# Changing a minibinder against a Shewanella HEPN protein

The binder covers a helical surface rich in aromatic and charged side chains, along with a neighbouring loop, on a HEPN AbiU2-like domain-containing protein from Shewanella. All structures and binding effects here come from computation rather than measurement.

Target sequence: MEQFESEFNRARNIFFEVKQLKLTYEQLYSDAGNWQIISEASLEFFRLVHWSFRDSMIMQLCKLTDPKVQGRGKNSHLNLTLEYLLKSDVVEKSGKYQKIIDLYENKITHLRKPLKEFRHKLGAHADYPTMMSSSIVDPLEGEIFALFDAVEEFFILMNSSVFGYCSLKSSSSSNSYRKGASDLLKILNKQRE

Starting binder, 63 residues: MTREEIRKTYLKIKKLLDEGKSVKEILEAVADADKEFVYKMIFIKPTNNDEETIDAIERILKE

The predicted pose of the binder on its target:
């Protein structure tokens, strides 16, 4: 139990980093009301930030959803992923085990495919046929967010099933987590005049 | 937007971005296009193959 809780918390901390990126990304790039503000402030800077935030969200979501074991034979390595957590004896004994398995196998494994394929293009696990393929496309914002939402649901279910917690969000009182880019946008909007 | 309209607008935006034009100059140059679509084209990450970028834009505009 103590080891599982430590492993769970480490994976959840990676997820919270992605959540902070997603909040900030949405404020800057998913809200049409802010596009004029950021583009007038510094067009090329915010273009670069846009691409970097997308790449980071994709890479981190792929890390969380990678197979538990990578490599073959004696050179295989364990990864701290959702699959690793799911296959713990603690989770198998939980009251929501089948629901967690269904979420992972029927939803998460499918939603991760476009992000995984794009990650190979970015060179994290690149191979020559993938890099030279014209069929590899950038994931849509909706595809990134759909995987994010499914991973969030995974952590919420596991919290409640194993630890009895109601929600990941209900335990946080920090406003810095929820502010994202709001203070920056306020400053930039004032300076446009 | 048709794919031909997307291509024409994007390539014009790309040229203006490469020339270092401001967002105001870009919006004026493509004033007949939907402003939100123009912003999406401005923020798209370009690739070394314009047709791949245009494919991505088409998917984004249909989303």
């Amino acid at each position: 139990m103590e080891q599982f809780e430590s492993e769970f918390n480490r994976a959840r901390n990676i997820f919270f980093e992605v959540k902070q990126l997603k909040l900030t990304y949405e404020q800057l790039y998913s809200d049409a009301g802010n596009w004029q503000i950021i583009s007038e402030a510094s067009l090329e800077f915010f273009r670069l930030v846009h691409w970097s935030f997308r790449d980071s969200m994709i890479m981190q979501l792929c890390k969380l959803t990678d197979p538990k074991v990578q490599g073959r034979g004696k050179n295989s390595h364990l990864n701290l992923t959702l699959e690793y957590l799911l296959k713990s004896d603690v989770v198998e004994k939980s009251g929501k085990y089948q629901k967690i398995i269904d979420l992972y196998e029927n939803k998460i494994t499918h939603l991760r495919k476009p992000l995984k394929e794009f990650r190979h293009k970015l060179g994290a696990h690149a191979d020559y046929p993938t890099m030279m393929s014209s069929s590899i496309v950038d994931p849509l914002e909706g595809e990134i967010f759909a995987l994010f939402d499914a991973v969030e649901e995974f952590f919420i279910l596991m919290n409640s099933s194993v630890f009895g917690y109601c929600s990941l969000k209900s335990s946080s009182s920090s406003n810095s987590y929820r502010k994202g880019a709001s203070d920056l946008l306020k400053i930039l909007n004032k300076q446009r005049e | 937007m048709t794919r031909e309209e997307i291509r024409k607008t994007y390539l014009k935006i790309k040229k203006l971005l490469d020339e270092g034009k401001s967002v105001k100059e870009i919006l004026e140059a493509v004033a007949d296009a939907d402003k939100e679509f123009v912003y999406k084209m401005i923020f798209i990450k370009p690739t070394n193959n314009d047709e791949e970028t245009i494919d991505a834009i088409e998917r984004i505009l249909k989303e």

From the binder's third helix, Phe43 nestles among target Tyr29, Ile38, Phe46, Arg47 and His50, while Glu36, Tyr39 and Lys40 meet target Trp35. Binder Arg59 and Glu63 reach the target loop around Leu140. Each mutant is made from the best design so far and compared with it.

## Mutant 1: p.Leu17Arg, p.Phe43Tyr

The model suggests that these changes leave affinity where it was, so neither is kept. Binder Tyr43 retains an aromatic ring and adds a hydrogen bond to target Ser39. In helix 1, binder Arg17 forms a salt bridge with target Glu44 but approaches the like-charged Arg47. Binder Lys45 loses its salt bridge to target Asp55, so gains and costs may cancel.

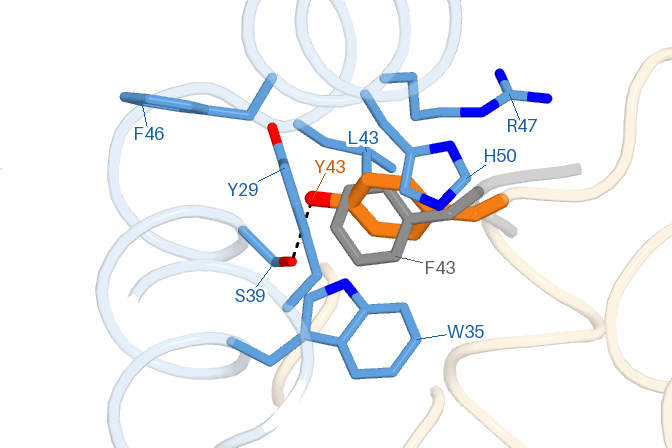
Binder p.Phe43Tyr, old side chain gray and new orange, with target residues including Tyr29, Ser39 and Arg47 in blue. Only one of the repeated predictions is pictured each time, with dashes for its possible hydrogen bonds; only those that persist from model to model count as bonds in the text.

## Mutant 2: p.Lys35Ala, p.Ile44Val, p.Pro46Ser, p.Thr47Val

With these changes, the modelled complex seems more loosely bound. In the binder loop after helix 3, Pro46 rests against target Trp51, whereas Ser46 finds no lasting partner. That loss may matter, though binder Leu17 and Val23 also lose contacts. The starting design stays.

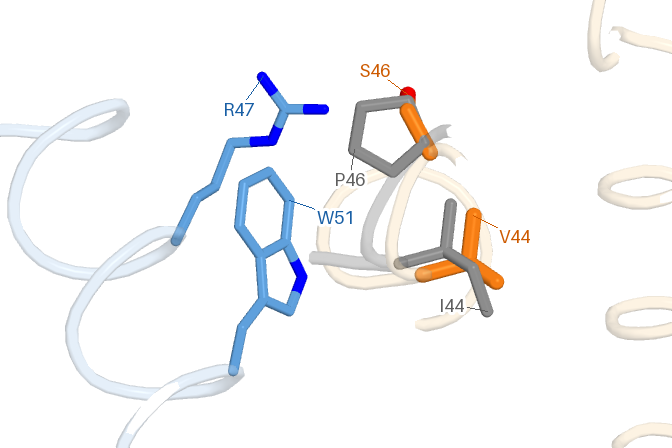
Binder p.Ile44Val and p.Pro46Ser with target Arg47 and Trp51.

## Mutant 3: p.Ile44Thr, p.Asp50Val, p.Glu52Val

This binder is a stronger predicted hit than the best design so far, and all three changes carry forward. Loop residue Thr44 and helix 4 residue Val52 only graze the target, and Val50 makes no lasting contact. Binder Ile42 gains packing against target Arg47, but the contacts do not clearly explain the improvement.

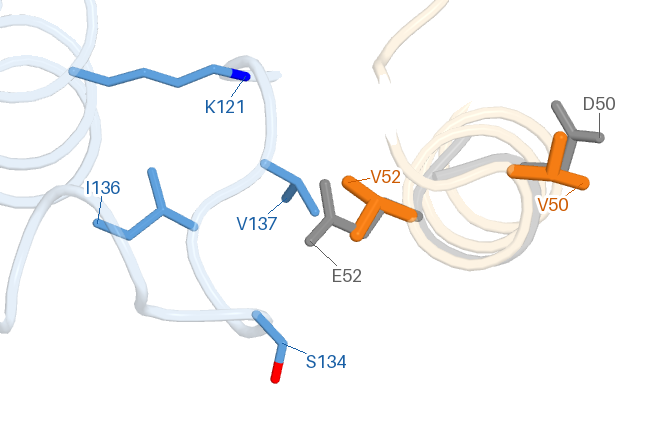
Binder p.Glu52Val and p.Asp50Val with target Lys121, Ser134, Ile136 and Val137.

## Mutant 4: p.Lys40Val, p.Phe43Leu

If we introduce this pair, we see much looser predicted binding, so it is dropped. Binder Val40 still meets target Trp35. Binder Leu43 keeps its backbone hydrogen bonds but trades phenylalanine's broad packing for target Trp35 alone. A smaller, branched side chain may fill this aromatic pocket poorly.

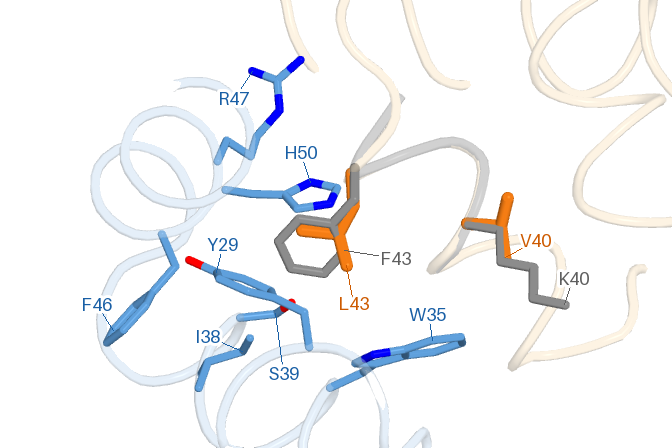
Binder p.Phe43Leu and p.Lys40Val with target Tyr29, Trp35, Phe46 and His50.

## Mutant 5: p.Glu36Ala, p.Phe43Leu

Predicted binding after these changes is far weaker, and both are discarded. They shorten a helix 3 side chain that lies against target Trp35 and remove the binder's ring from the pocket. The mutant cannot be placed reliably, so its new contacts are unknown.

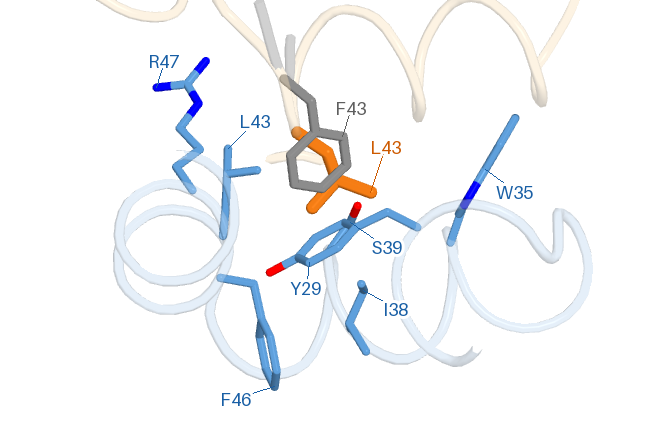
Binder p.Phe43Leu with target Tyr29, Ile38, Phe46 and Arg47.

## Mutant 6: p.Ile26Val, p.Glu36Ala, p.Pro46Ala, p.Glu63Met

Here is the prediction for this set: binding is sharply down, so nothing is kept. Beforehand, binder Glu36, Pro46 and Glu63 touch target Trp35, Trp51 and Leu140, respectively. Disturbing several patches together may be costly, but the modelled arrangement is too uncertain to show why.

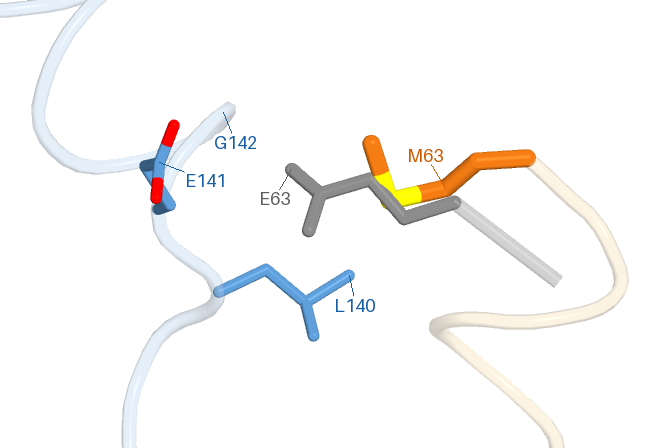
Binder p.Glu63Met with target Leu140, Glu141 and Gly142.

## Mutant 7: p.Tyr39Phe, p.Thr44Val, p.Ile60Ala

The model suggests that affinity is about unchanged, and mutant 3 stays. Binder Phe39 lies against target Trp35 and Gln36 as tyrosine does, so the hydroxyl appears dispensable. Binder positions 44 and 60 only brush the target, before and after.

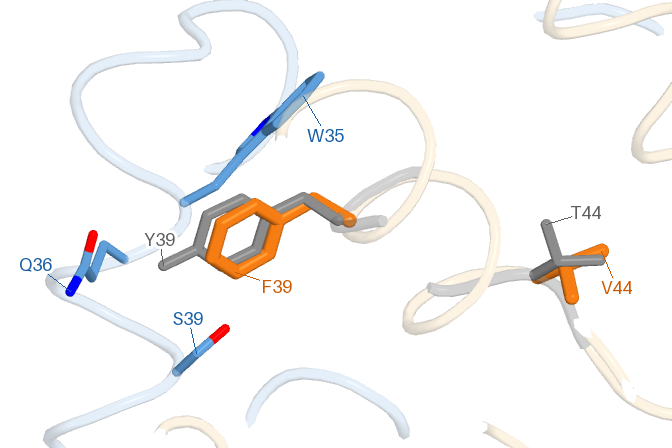
Binder p.Tyr39Phe and p.Thr44Val with target Trp35, Gln36 and Ser39.

## Mutant 8: p.Ile26Thr, p.Glu36Lys, p.Glu63Gln

With this trio, the computed complex seems more loosely bound, and the mutant is set aside. At the binder's end, Gln63 still touches target Leu140 but lacks glutamate's hydrogen bond to the Gly142 backbone, perhaps because a neutral amide is a weaker acceptor. Binder Lys36 stays against target Trp35, while Thr26 in helix 2 loses a glancing contact with target Leu43. Nearby packing also shifts, leaving the cause open.

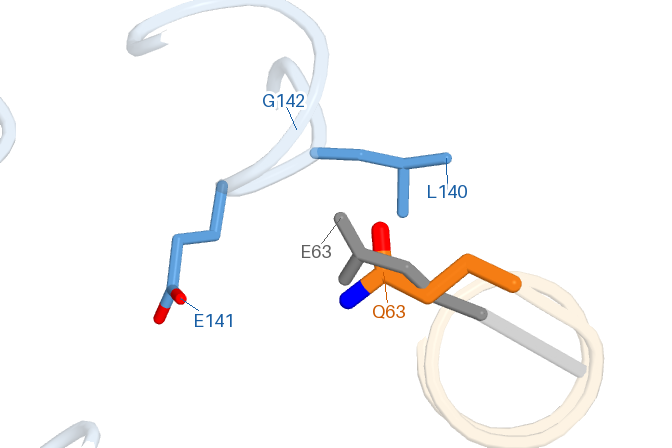
Binder p.Glu63Gln with target Leu140, Glu141 and Gly142.

## Mutant 9: p.Lys35Arg, p.Glu36Asp, p.Phe43Leu, p.Ile60Leu

This binder is a far weaker predicted hit than the best design so far and is dropped. Three changes are chemically conservative, while the other again removes the ring of binder Phe43. No dependable structure emerges to show which matters.

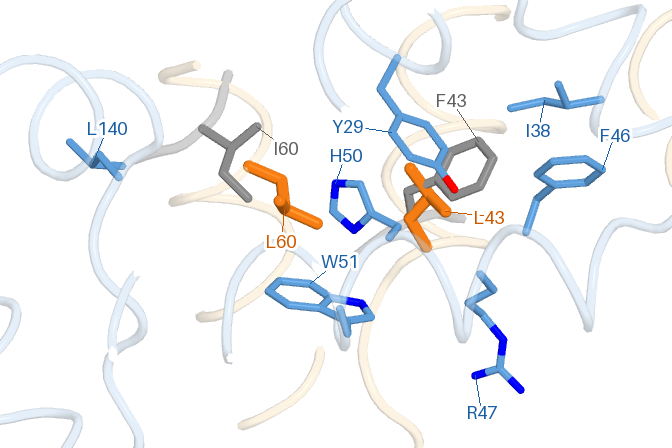
Binder p.Phe43Leu and p.Ile60Leu with target Tyr29, His50, Trp51 and Leu140.

## Mutant 10: p.Phe43Leu, p.Arg59Ile

If we introduce these two, we can expect much looser binding, so neither is retained. In helix 4, binder Arg59 hydrogen-bonds to the target's Asp138 backbone and forms a salt bridge with its Glu143. An isoleucine side chain can do neither, which may compound the loss of the ring. Where this mutant sits is uncertain.

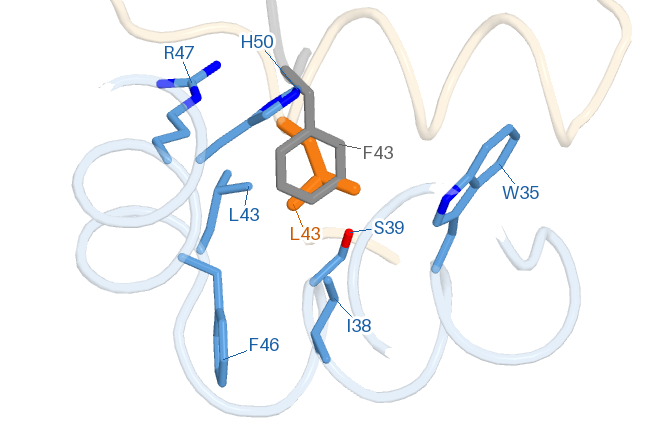
Binder p.Phe43Leu with target Trp35, Phe46, Arg47 and His50.

## Mutant 11: p.Lys8Glu, p.Phe37Asp, p.Tyr39Phe, p.Thr44Ile

Computed binding after these changes is about the same, leaving mutant 3 in place. Binder positions 8 and 37 have no lasting target partners, which may explain why altered charges are tolerated. Binder Phe39 preserves tyrosine's packing, and Ile44 remains peripheral.

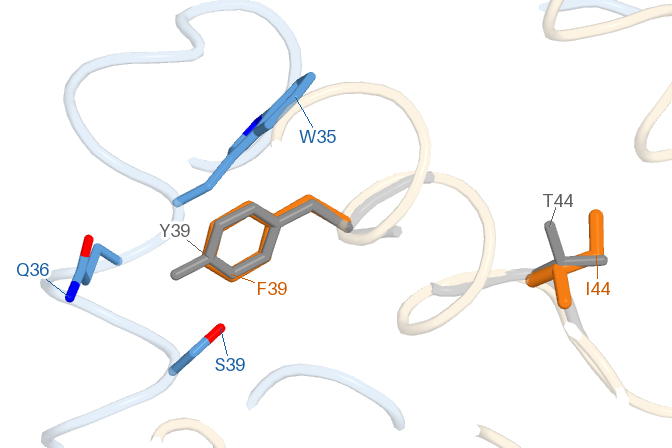
Binder p.Tyr39Phe and p.Thr44Ile with target Trp35, Gln36 and Ser39.

## Mutant 12: p.Tyr39Phe, p.Ala56Gln

Here is the call for this pair: predicted binding is up, and both carry forward. In helix 4, binder Ala56 has no lasting contact, but the longer, polar Gln56 reaches target Asp138 and hydrogen-bonds to its backbone. Binder Phe39 keeps its packing, and binder Lys35 bonds to target Gln36. Those two features also appear in mutants 7 and 11, making the Gln56 bond a plausible explanation, though it is not tested alone.

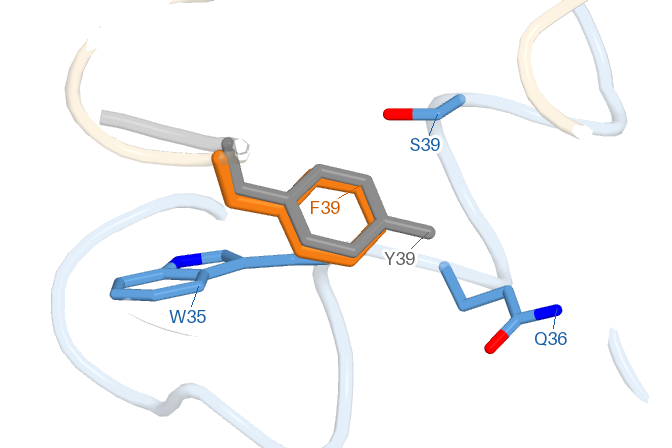
Binder p.Tyr39Phe with target Trp35, Gln36 and Ser39.

## Mutant 13: p.Phe39Trp, p.Ile42Tyr, p.Thr44Met, p.Gln56Asn

The model suggests that this set leaves affinity far lower, so mutant 12 stays. Binder Asn56, one carbon shorter than glutamine, loses the bond to target Asp138. The bulkier Trp39 and Tyr42 on binder helix 3 find new packing, but binder Leu17 parts from target Leu43 and Arg47. Both lost reach and crowding could contribute.

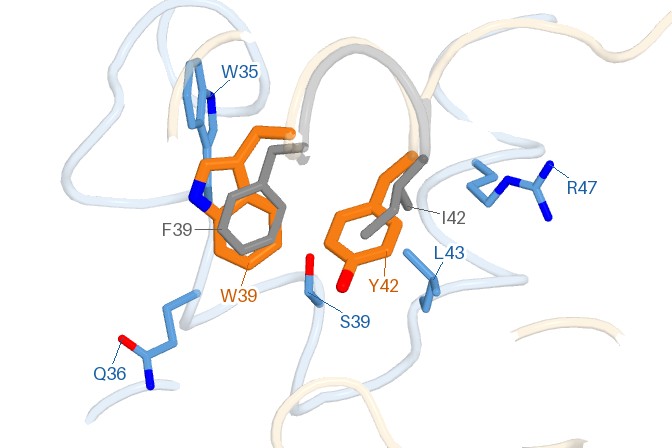
Binder p.Phe39Trp and p.Ile42Tyr with target Trp35, Ser39, Leu43 and Arg47.

## Mutant 14: p.Ser22Gly, p.Phe39Gln, p.Asn48Pro, p.Leu61Ile

With these changes, the modelled complex seems more tightly bound, and all four are kept. Binder Gln39 still lies against target Trp35, and its amide adds hydrogen bonds to that residue and the target's Tyr29 backbone. Binder loop residue Pro48 gains a nonpolar contact with target Met132. Binder Gly22 and Ile61 make little or no contact, but the credit cannot be divided.

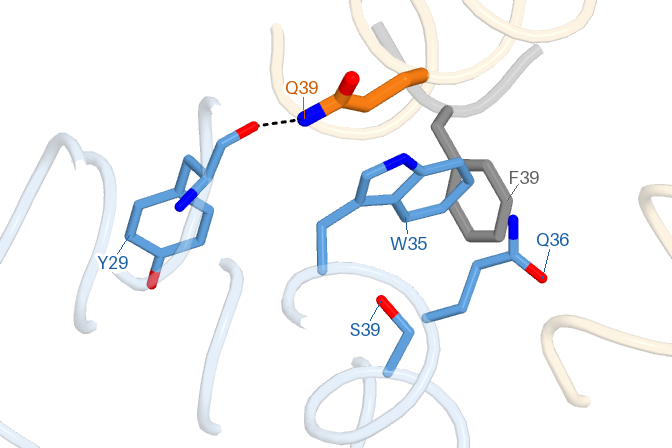
Binder p.Phe39Gln with target Tyr29, Trp35, Gln36 and Ser39.

## Mutant 15: p.Phe43Lys, p.Thr44Val

This binder is a much weaker predicted hit than the best design so far and is discarded. Binder Lys43 loses the ring's packing against target Tyr29 and Arg47. It bonds to the Tyr29 backbone, while binder Gln39 loses that bond and Val44 stays peripheral. Burying a positive charge near target Arg47 is probably unfavorable.

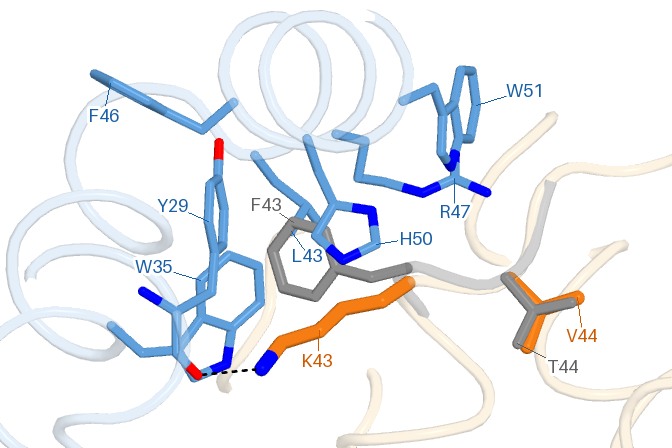
Binder p.Phe43Lys and p.Thr44Val with target Tyr29, Trp35, Arg47 and Trp51.

## The resulting design

Mutant 14 is the best overall, with far better predicted binding than the start and a confidently modelled interface. Relative to the start, it carries p.Ser22Gly, p.Tyr39Gln, p.Ile44Thr, p.Asn48Pro, p.Asp50Val, p.Glu52Val, p.Ala56Gln and p.Leu61Ile.

Final binder: MTREEIRKTYLKIKKLLDEGKGVKEILEAVADADKEFVQKMIFTKPTPNVEVTIDQIERIIKE

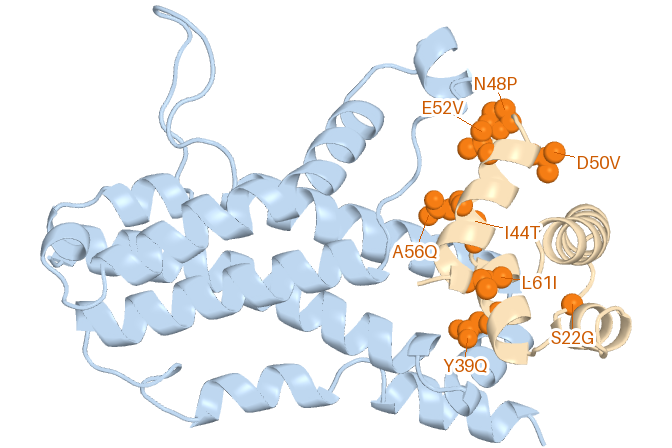
The final complex, target pale blue and binder pale orange, with side chains that differ from the start as orange spheres.

## What this target wants

Because every mutant combines changes, preferences at single positions are inferences. The predictions favor an aromatic ring at binder position 43, among target Tyr29, Trp35, Arg47 and His50. Phenylalanine is retained and tyrosine appears tolerated. At binder position 39, they favor glutamine, which both packs and hydrogen-bonds. Nonpolar binder residues extend the interface: Leu17 and Ile42 against target Arg47, Pro46 against target Trp51, and Pro48 against target Met132.

Along the target backbone at Asp138 and Gly142, the predictions favor long polar side chains, namely binder Gln56, Arg59 and Glu63. They argue against leucine or lysine at binder position 43 and, less directly, against giving up those backbone bonds, replacing Pro46, or enlarging positions 39 and 42 together.